The target is a winged helix-turn-helix domain from a member of the Microbacteriaceae, a fold that typically binds DNA. Its sequence, which may be one domain of a longer protein, is: MHDAISGTSRLITLRFLLENPGSTRTQLVEGSGLTPSTARIVLRELEELGYVEADVTGDRNGRPVHYAARRDVLTDDLTAFVAWMLR

The site considered here is built mostly from helices. One wall comes from the helix near the start of the chain, from Gly7 to Glu19, and another from the final helix, from Arg71 to Leu86. Glu45, Leu46, Leu49 and Tyr51 lie at one edge. Much of the surface is greasy, with leucines, Phe81, Val82, Trp84 and Met85, but charged groups such as Arg10, Arg15, Glu45 and Asp77 are interspersed.

The binder is a 65-residue minibinder of three helices. Nothing here was measured in a laboratory: the structures are computed, and each effect was called from a structure prediction model's own rating of the interface. The first parent sequence had no reliably predicted placement on the target, so its contacts could not be read. It was: SEEAAELYAIFAEAFRKKASIYKKNIRFEVLSDILYYLIPENADDPDSPLFREILRVLEEVKARQ

This is the structural model for those sequences.
Amino acid sequence: MHDAISGTSRLITLRFLLENPGSTRTQLVEGSGLTPSTARIVLRELEELGYVEADVTGDRNGRPVHYAARRDVLTDDLTAFVAWMLR
Amino acid sequence: SEEAAELYAIFAEAFRKKASIYKKNIRFEVLSDILYYLIPENADDPDSPLFREILRVLEEVKARQ
Repeated sequence: MHDAISGTSRLITLRFLLENPGSTRTQLVEGSGLTPSTARIVLRELEELGYVEADVTGDRNGRPVHYAARRDVLTDDLTAFVAWMLR
Repeated sequence: SEEAAELYAIFAEAFRKKASIYKKNIRFEVLSDILYYLIPENADDPDSPLFREILRVLEEVKARQ
């Protein structure tokens, strides 16, 4: 019922931020076709999981927050997940 | 591409065996989505960093048999 985030939305966001580090939510929306509300929820979810980082300096100064995907965290977690899956 | 197809088949079999666990954990759901959808899309792109790391892990698991 409140399945707010599809797998496709997460993948779109991660790919966009891997290709365009430092993008704002608006740039993600404009570049990906996600709705603004979906982009907000996905960014929060991925940030909570540790896969996206936010530059909160912009928020503290009244400017847009900039996001980047954490390639190192993704790689480490994917490696561990694959190893677990294949045991 | 023969090597990649073999590794994908091993991976797909593991997905099937553990699918029910994936649905109970949002982190596993995200990681499985990444693997399921990114591997075929990037199979012919040797410069993809995520694809290279996935292949490295799969080769290590295969070699330990």

The first variant carried Leu31Phe, in the binder's helix 2. Its predicted binding was weaker than the parent's, and the parent sequence was kept. Phenylalanine is larger than leucine and aromatic, but with neither version placed dependably, the contacts offer no explanation.

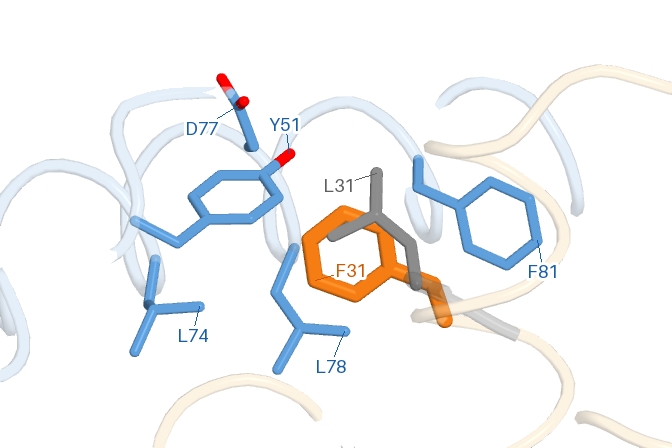
Leu31Phe in the binder, with the old side chain gray, the new one orange and target residues Tyr51, Leu74, Asp77, Leu78 and Phe81 blue. Throughout, dashed lines are the polar contacts of just the one model drawn; only those that persist from model to model count as bonds in the text.

The next variant combined Ile34Ala in helix 2 with Pro49Glu at the start of helix 3. Predicted binding was essentially unchanged, and neither mutation was retained. Alanine removes much of isoleucine's greasy bulk, while glutamate brings a negative charge, yet the uncertain placement left both effects unreadable.

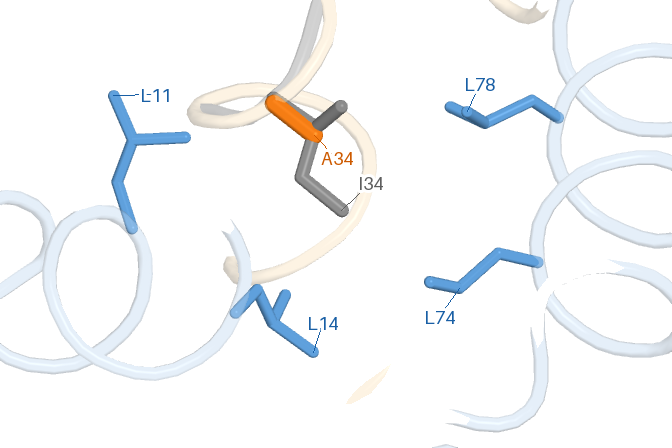
Ile34Ala in the binder, shown near target residues Leu11, Leu14, Leu74 and Leu78.

Leu50Tyr and Val57Leu, both in helix 3, were then tested together. They were computed to be neutral, so the parent sequence stood. The pair added an aromatic hydroxyl at one position and a little greasy bulk at the other, but no trustworthy contacts existed by which to judge either.

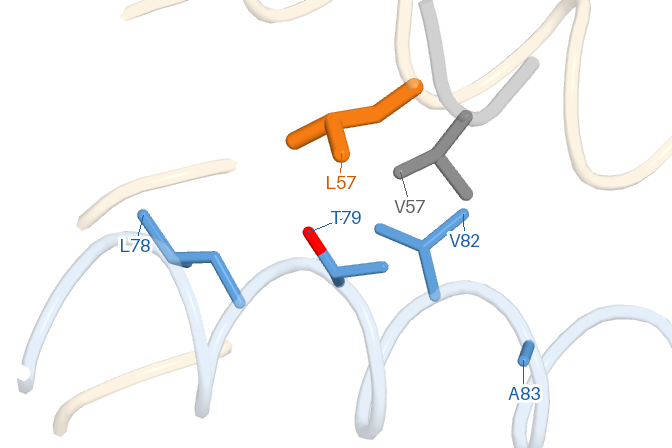
Val57Leu in the binder, shown near target residues Leu78, Thr79, Val82 and Ala83.

Phe11Val trimmed a large aromatic side chain in helix 1. The predicted effect was negligible, and the mutation was not adopted. Val11 made no lasting contact with the target, and the parent's Phe11 had no dependable position for comparison.

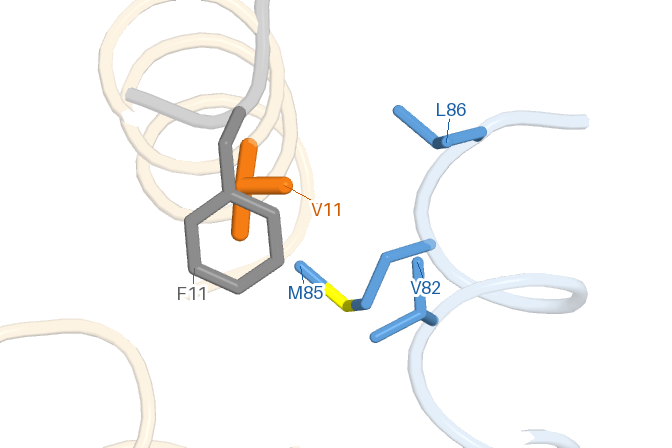
Phe11Val in the binder, shown near target residues Val82, Met85 and Leu86.

Leu58Val, in helix 3, shortened one greasy side chain to another. It was computed to be favorable, and Val58 entered the parent sequence. The contacts do not explain the gain: Val58 itself held no consistent contact with the target.

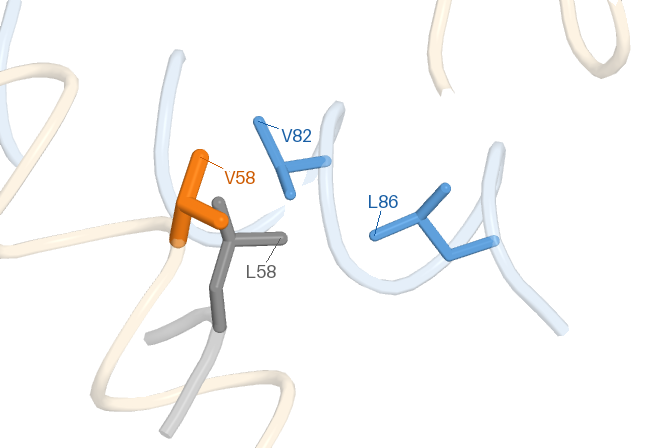
Leu58Val in the binder, shown near target residues Val82 and Leu86.

The following variant joined Ile34Leu in helix 2 to Leu50Met in helix 3. Predicted binding was stronger, and both mutations were carried forward. Ile34 had lain against Leu14 and Leu78 of the target; Leu34 kept only Leu78. Leu50 had touched Leu18, whereas Met50 rested on Arg71, Leu74 and Thr75. Elsewhere, the binder's Asp33 lost a salt bridge with Arg10, while Ile26 and Arg27 gained contacts with Arg10, Leu49 and Tyr51. Methionine's long, greasy side chain may suit its new surroundings, but the two mutations were not separated, so neither can be credited alone.

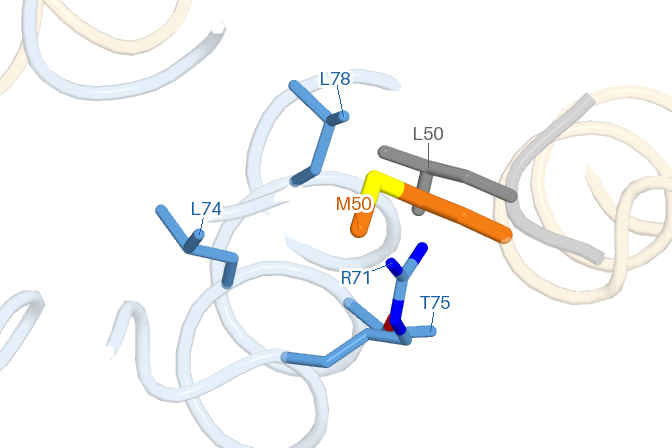
Leu50Met in the binder, with the old binder laid onto the new pose, near target residues Arg71, Leu74, Thr75 and Leu78.

Met50Gln then replaced that methionine with a polar side chain of similar length. This was computed to be unfavorable, and Met50 stayed. Gln50 kept only a marginal contact with Arg71, losing Leu74 and Thr75, and the binder's Ile54, Val57 and Val58 also lost contacts with Leu78, Ala83 and Leu86. A likely reason is that glutamine's polar amide is a poorer partner for this partly greasy surface.

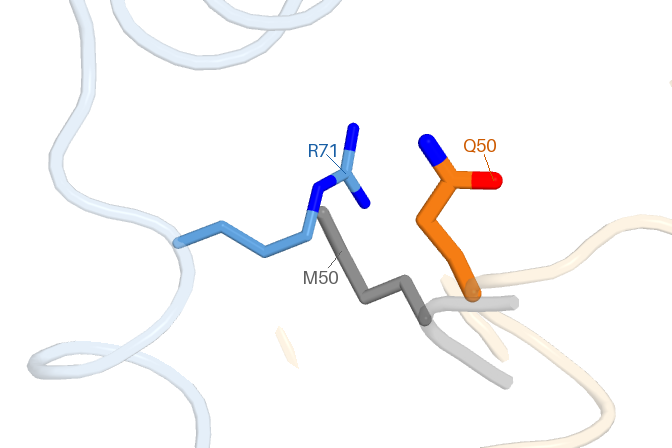
Met50Gln in the binder, with the old binder laid onto the new pose, near target residue Arg71.

Val30Tyr placed a large aromatic residue in helix 2. Predicted binding hardly moved, and Val30 was retained. The valine had packed against Leu46 and Tyr51; the tyrosine reached Arg10, Glu45, Leu46 and Leu49 and formed a hydrogen bond with Glu45. Against this, Phe11 lost Met85, and Ile26 lost Glu45 and Leu49. The new contacts were perhaps offset by those losses.

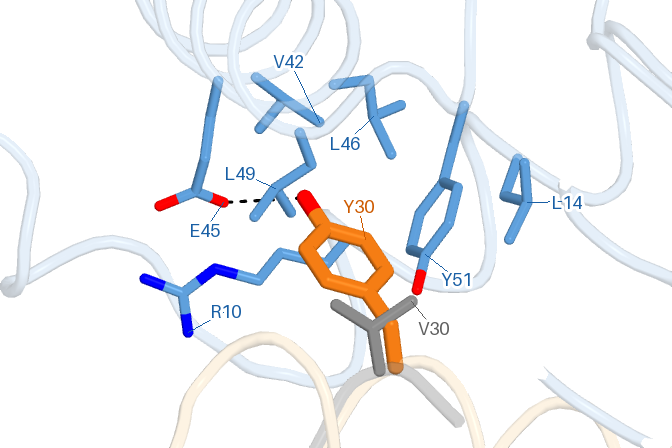
Val30Tyr in the binder, shown near target residues Arg10, Leu14, Val42, Glu45, Leu46, Leu49 and Tyr51.

Leu35Ser, also in helix 2, exchanged a greasy side chain for a small polar one. Predicted binding was weaker, and the parent sequence was unchanged. Leu35 had packed on Val82, but Ser35 made only faint contact with Leu78 and Phe81. New contacts from Val61 to Ala83 and from Gln65 to the backbone of Leu86 did not make up the difference. Serine probably offers too little greasy surface here.

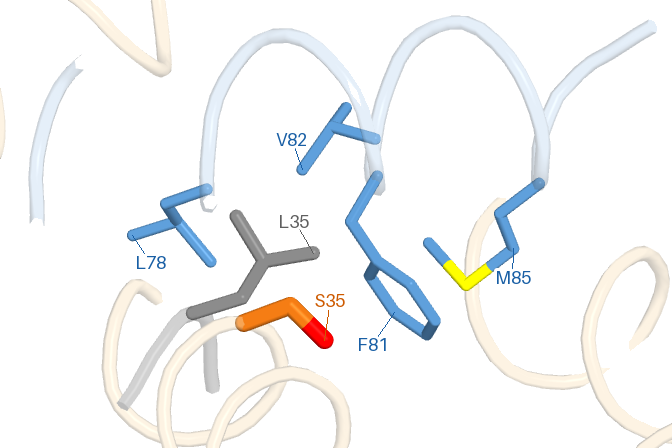
Leu35Ser in the binder, shown near target residues Leu78, Phe81, Val82 and Met85.

Asp33Pro and Leu35Tyr came together in the next variant. They were computed to be strongly unfavorable, and neither was kept. In the parent, Asp33 only brushed Gly7 and Leu11, while Leu35 packed on Val82; in the variant, a dependable placement was lost altogether. Proline commonly disrupts helices and may have done so here, but the tyrosine changed at the same time, so the blame cannot be assigned.

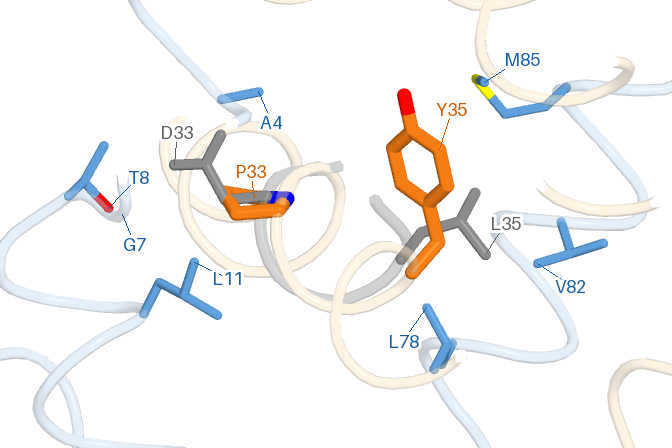
Asp33Pro and Leu35Tyr in the binder, shown near target residues Ala4, Gly7, Thr8, Leu11, Leu78, Val82 and Met85.

Tyr22Ile, near the end of helix 1, replaced an aromatic side chain carrying a hydroxyl with a purely greasy one. Predicted binding was much stronger, and Ile22 joined the parent sequence. Tyr22 had packed on Trp84; Ile22 packed on both Phe81 and Trp84, although Ile26 gave up Leu49. The compact, wholly nonpolar side chain appears better matched to these two aromatic residues.

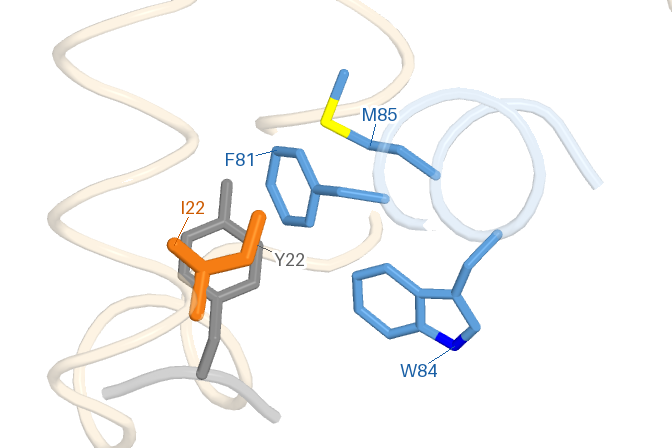
Tyr22Ile in the binder, shown near target residues Phe81, Trp84 and Met85.

Pro40Glu lay toward the end of helix 2. It was computed to be favorable, and Glu40 was carried forward. Neither side chain had a stable contact with the target, so the interface does not account for the gain. An effect on the binder's own fold is possible, but the contacts cannot show it.

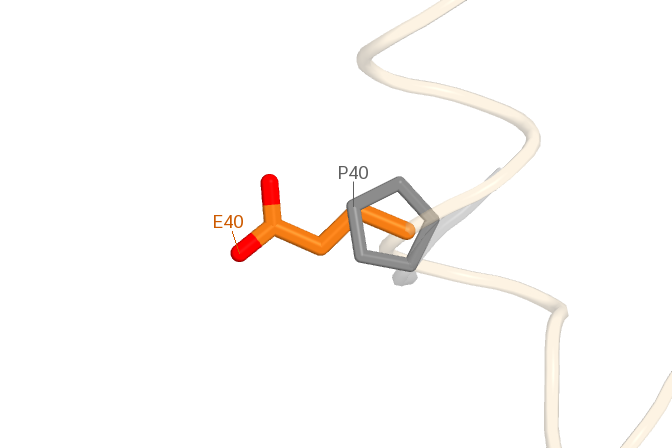
Pro40Glu in the binder, with no target residue close enough to be drawn.

Lys17Arg and Ile22Tyr, both in helix 1, were introduced together. Predicted binding was weaker, and both were set aside. Arg17 gained a hydrogen bond to the backbone of Arg87, where Lys17 had no steady contact. Tyr22, however, packed only on Trp84, without the Phe81 contact made by Ile22. That agrees with the earlier exchange at position 22, although this pair does not isolate the tyrosine's effect.

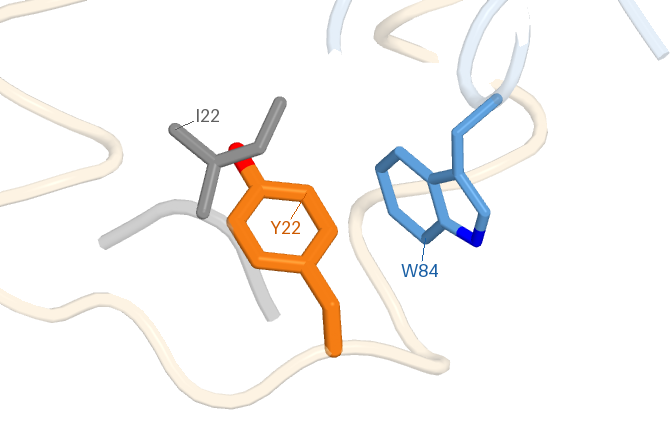
Ile22Tyr in the binder, with the old binder laid onto the new pose, near target residue Trp84.

Glu53Arg reversed a charge in helix 3. The predicted change was negligible, and Glu53 remained. The glutamate had packed on Thr75; the arginine packed on Thr75 and Thr79 and formed a salt bridge with Asp76. Met50 meanwhile lost its contact with Arg71, which may have offset the added charge pairing.

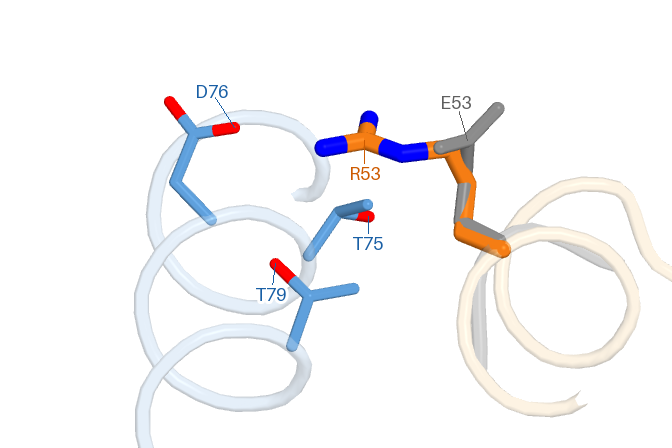
Glu53Arg in the binder, shown near target residues Thr75, Asp76 and Thr79.

Ile21Glu put a negative charge in place of a greasy side chain in helix 1. Predicted binding stayed about level, and the parent sequence was kept. Both residues packed on Trp84, and Met50 gained Leu74 in the variant. The preserved Trp84 contact may be why the change was tolerated.

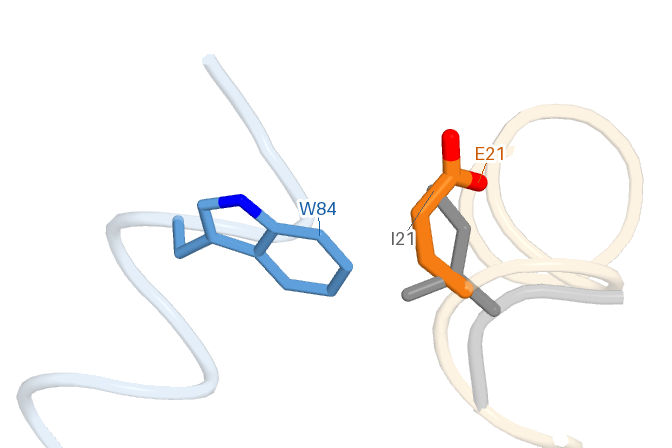
Ile21Glu in the binder, shown near target residue Trp84.

Ile54Trp inserted a much larger aromatic residue in helix 3. It was computed to be strongly unfavorable, and Ile54 stayed. Ile54 had packed on Leu78 alone, whereas Trp54 touched Leu18, Leu74, Thr75 and Leu78 and formed a hydrogen bond with Thr75. But Leu31 lost Tyr51 and Leu78, and Leu34 lost Leu78. The tryptophan's bulk probably disturbed the neighboring packing, a cost its own added contacts did not cover.

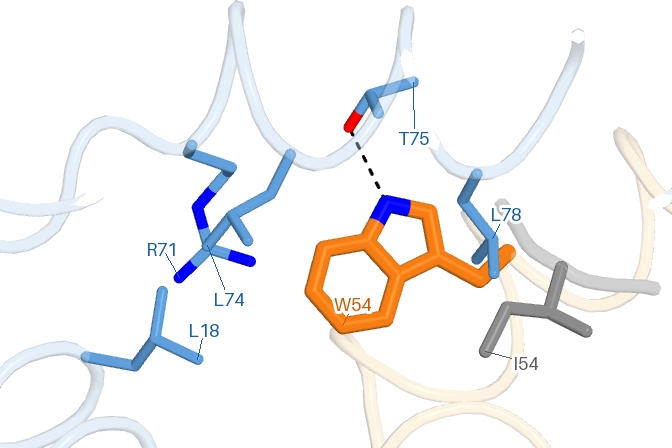
Ile54Trp in the binder, with the old binder laid onto the new pose, near target residues Leu18, Arg71, Leu74, Thr75 and Leu78.

Phe11Leu revisited helix 1, now with a dependable placement for comparison. Predicted binding was weaker, and Phe11 was retained. Phe11 had packed on Val82, Met85 and Leu86, while Leu11 made only light contact with Met85 and Leu86. Lys18 gained a hydrogen bond to the backbone of Arg87, but Met50 exchanged Arg71, Thr75 and Leu78 for Leu74. The smaller, nonaromatic side chain probably covers this greasy patch less well.

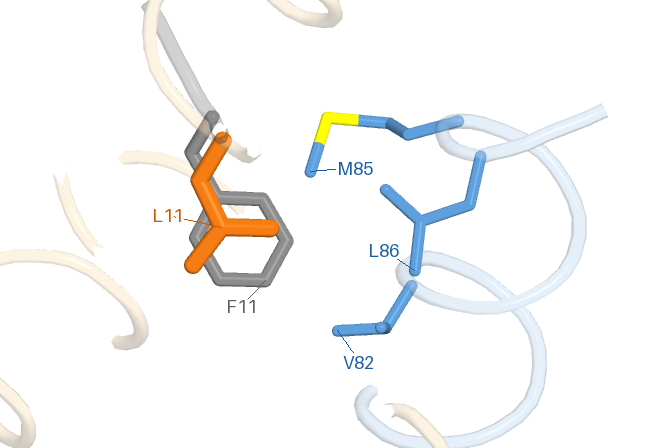
Phe11Leu in the binder, shown near target residues Val82, Met85 and Leu86.

Ala9Gly in helix 1 was paired with Val57Thr in helix 3. Together they were computed to be neutral, and neither was adopted. Position 9 had no steady target contact before or after. Val57 and Thr57 both packed on Thr79, Val82 and Ala83, so the threonine's hydroxyl seems to have been accommodated without loss of packing.

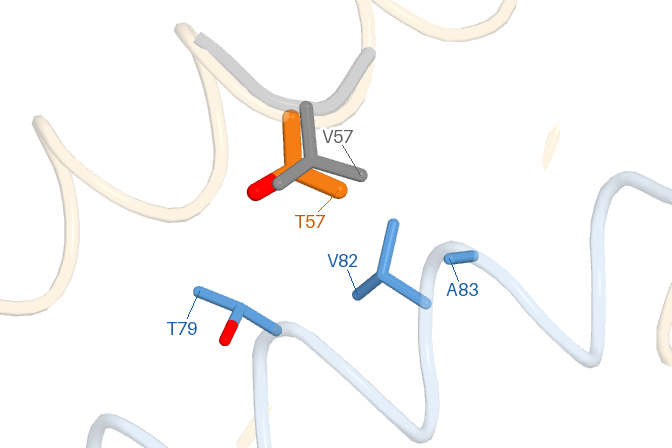
Val57Thr in the binder, shown near target residues Thr79, Val82 and Ala83.

The best design was therefore the parent sequence carrying Tyr22Ile, Ile34Leu, Pro40Glu, Leu50Met and Leu58Val. Its predicted binding was far stronger than that of the starting design, and its placement was confident: SEEAAELYAIFAEAFRKKASIIKKNIRFEVLSDLLYYLIEENADDPDSPMFREILRVVEEVKARQ

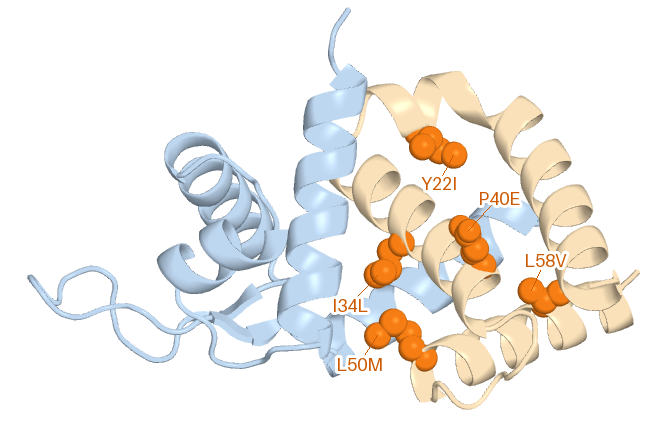
The whole final complex, with the target pale blue, the binder pale orange and the side chains that differ from the start shown as orange spheres.

Taken together, the predictions favor a binder that presents a greasy face to the target's final helix and places polar groups around it. In helix 1, position 11 favors phenylalanine over leucine, against Val82, Met85 and Leu86; the earlier valine result says little, because the placement was then unreliable. Position 22 favors isoleucine over tyrosine, against Phe81 and Trp84. In helix 2, position 35 needs a greasy side chain such as leucine, against Val82. Leu31 and Leu34 extend this packing to Leu78, though the benefit of Leu34 was never separated from that of Met50. In helix 3, methionine at position 50 is favored over glutamine, and isoleucine at position 54 over tryptophan.

Charged and polar partners belong at the edges. In the final model, the binder's Arg27 pairs with Asp77 and also bonds to Tyr51, Glu29 pairs with Arg10, and Lys18 bonds to the backbone of Trp84 and Met85. Positions 21, 30 and 53 tolerated the changes tried, as did position 57 when threonine came with Ala9Gly. The gains from Glu40 and Val58 remain unexplained by contacts.

What the predictions advise against is small or polar side chains at the greasy positions 35 and 50, and excessive bulk at position 54. Proline within helix 2 at position 33 is also best avoided, with the caution that it was tried only alongside Leu35Tyr. More contacts at one residue are no guarantee of stronger predicted binding if its neighbors lose theirs.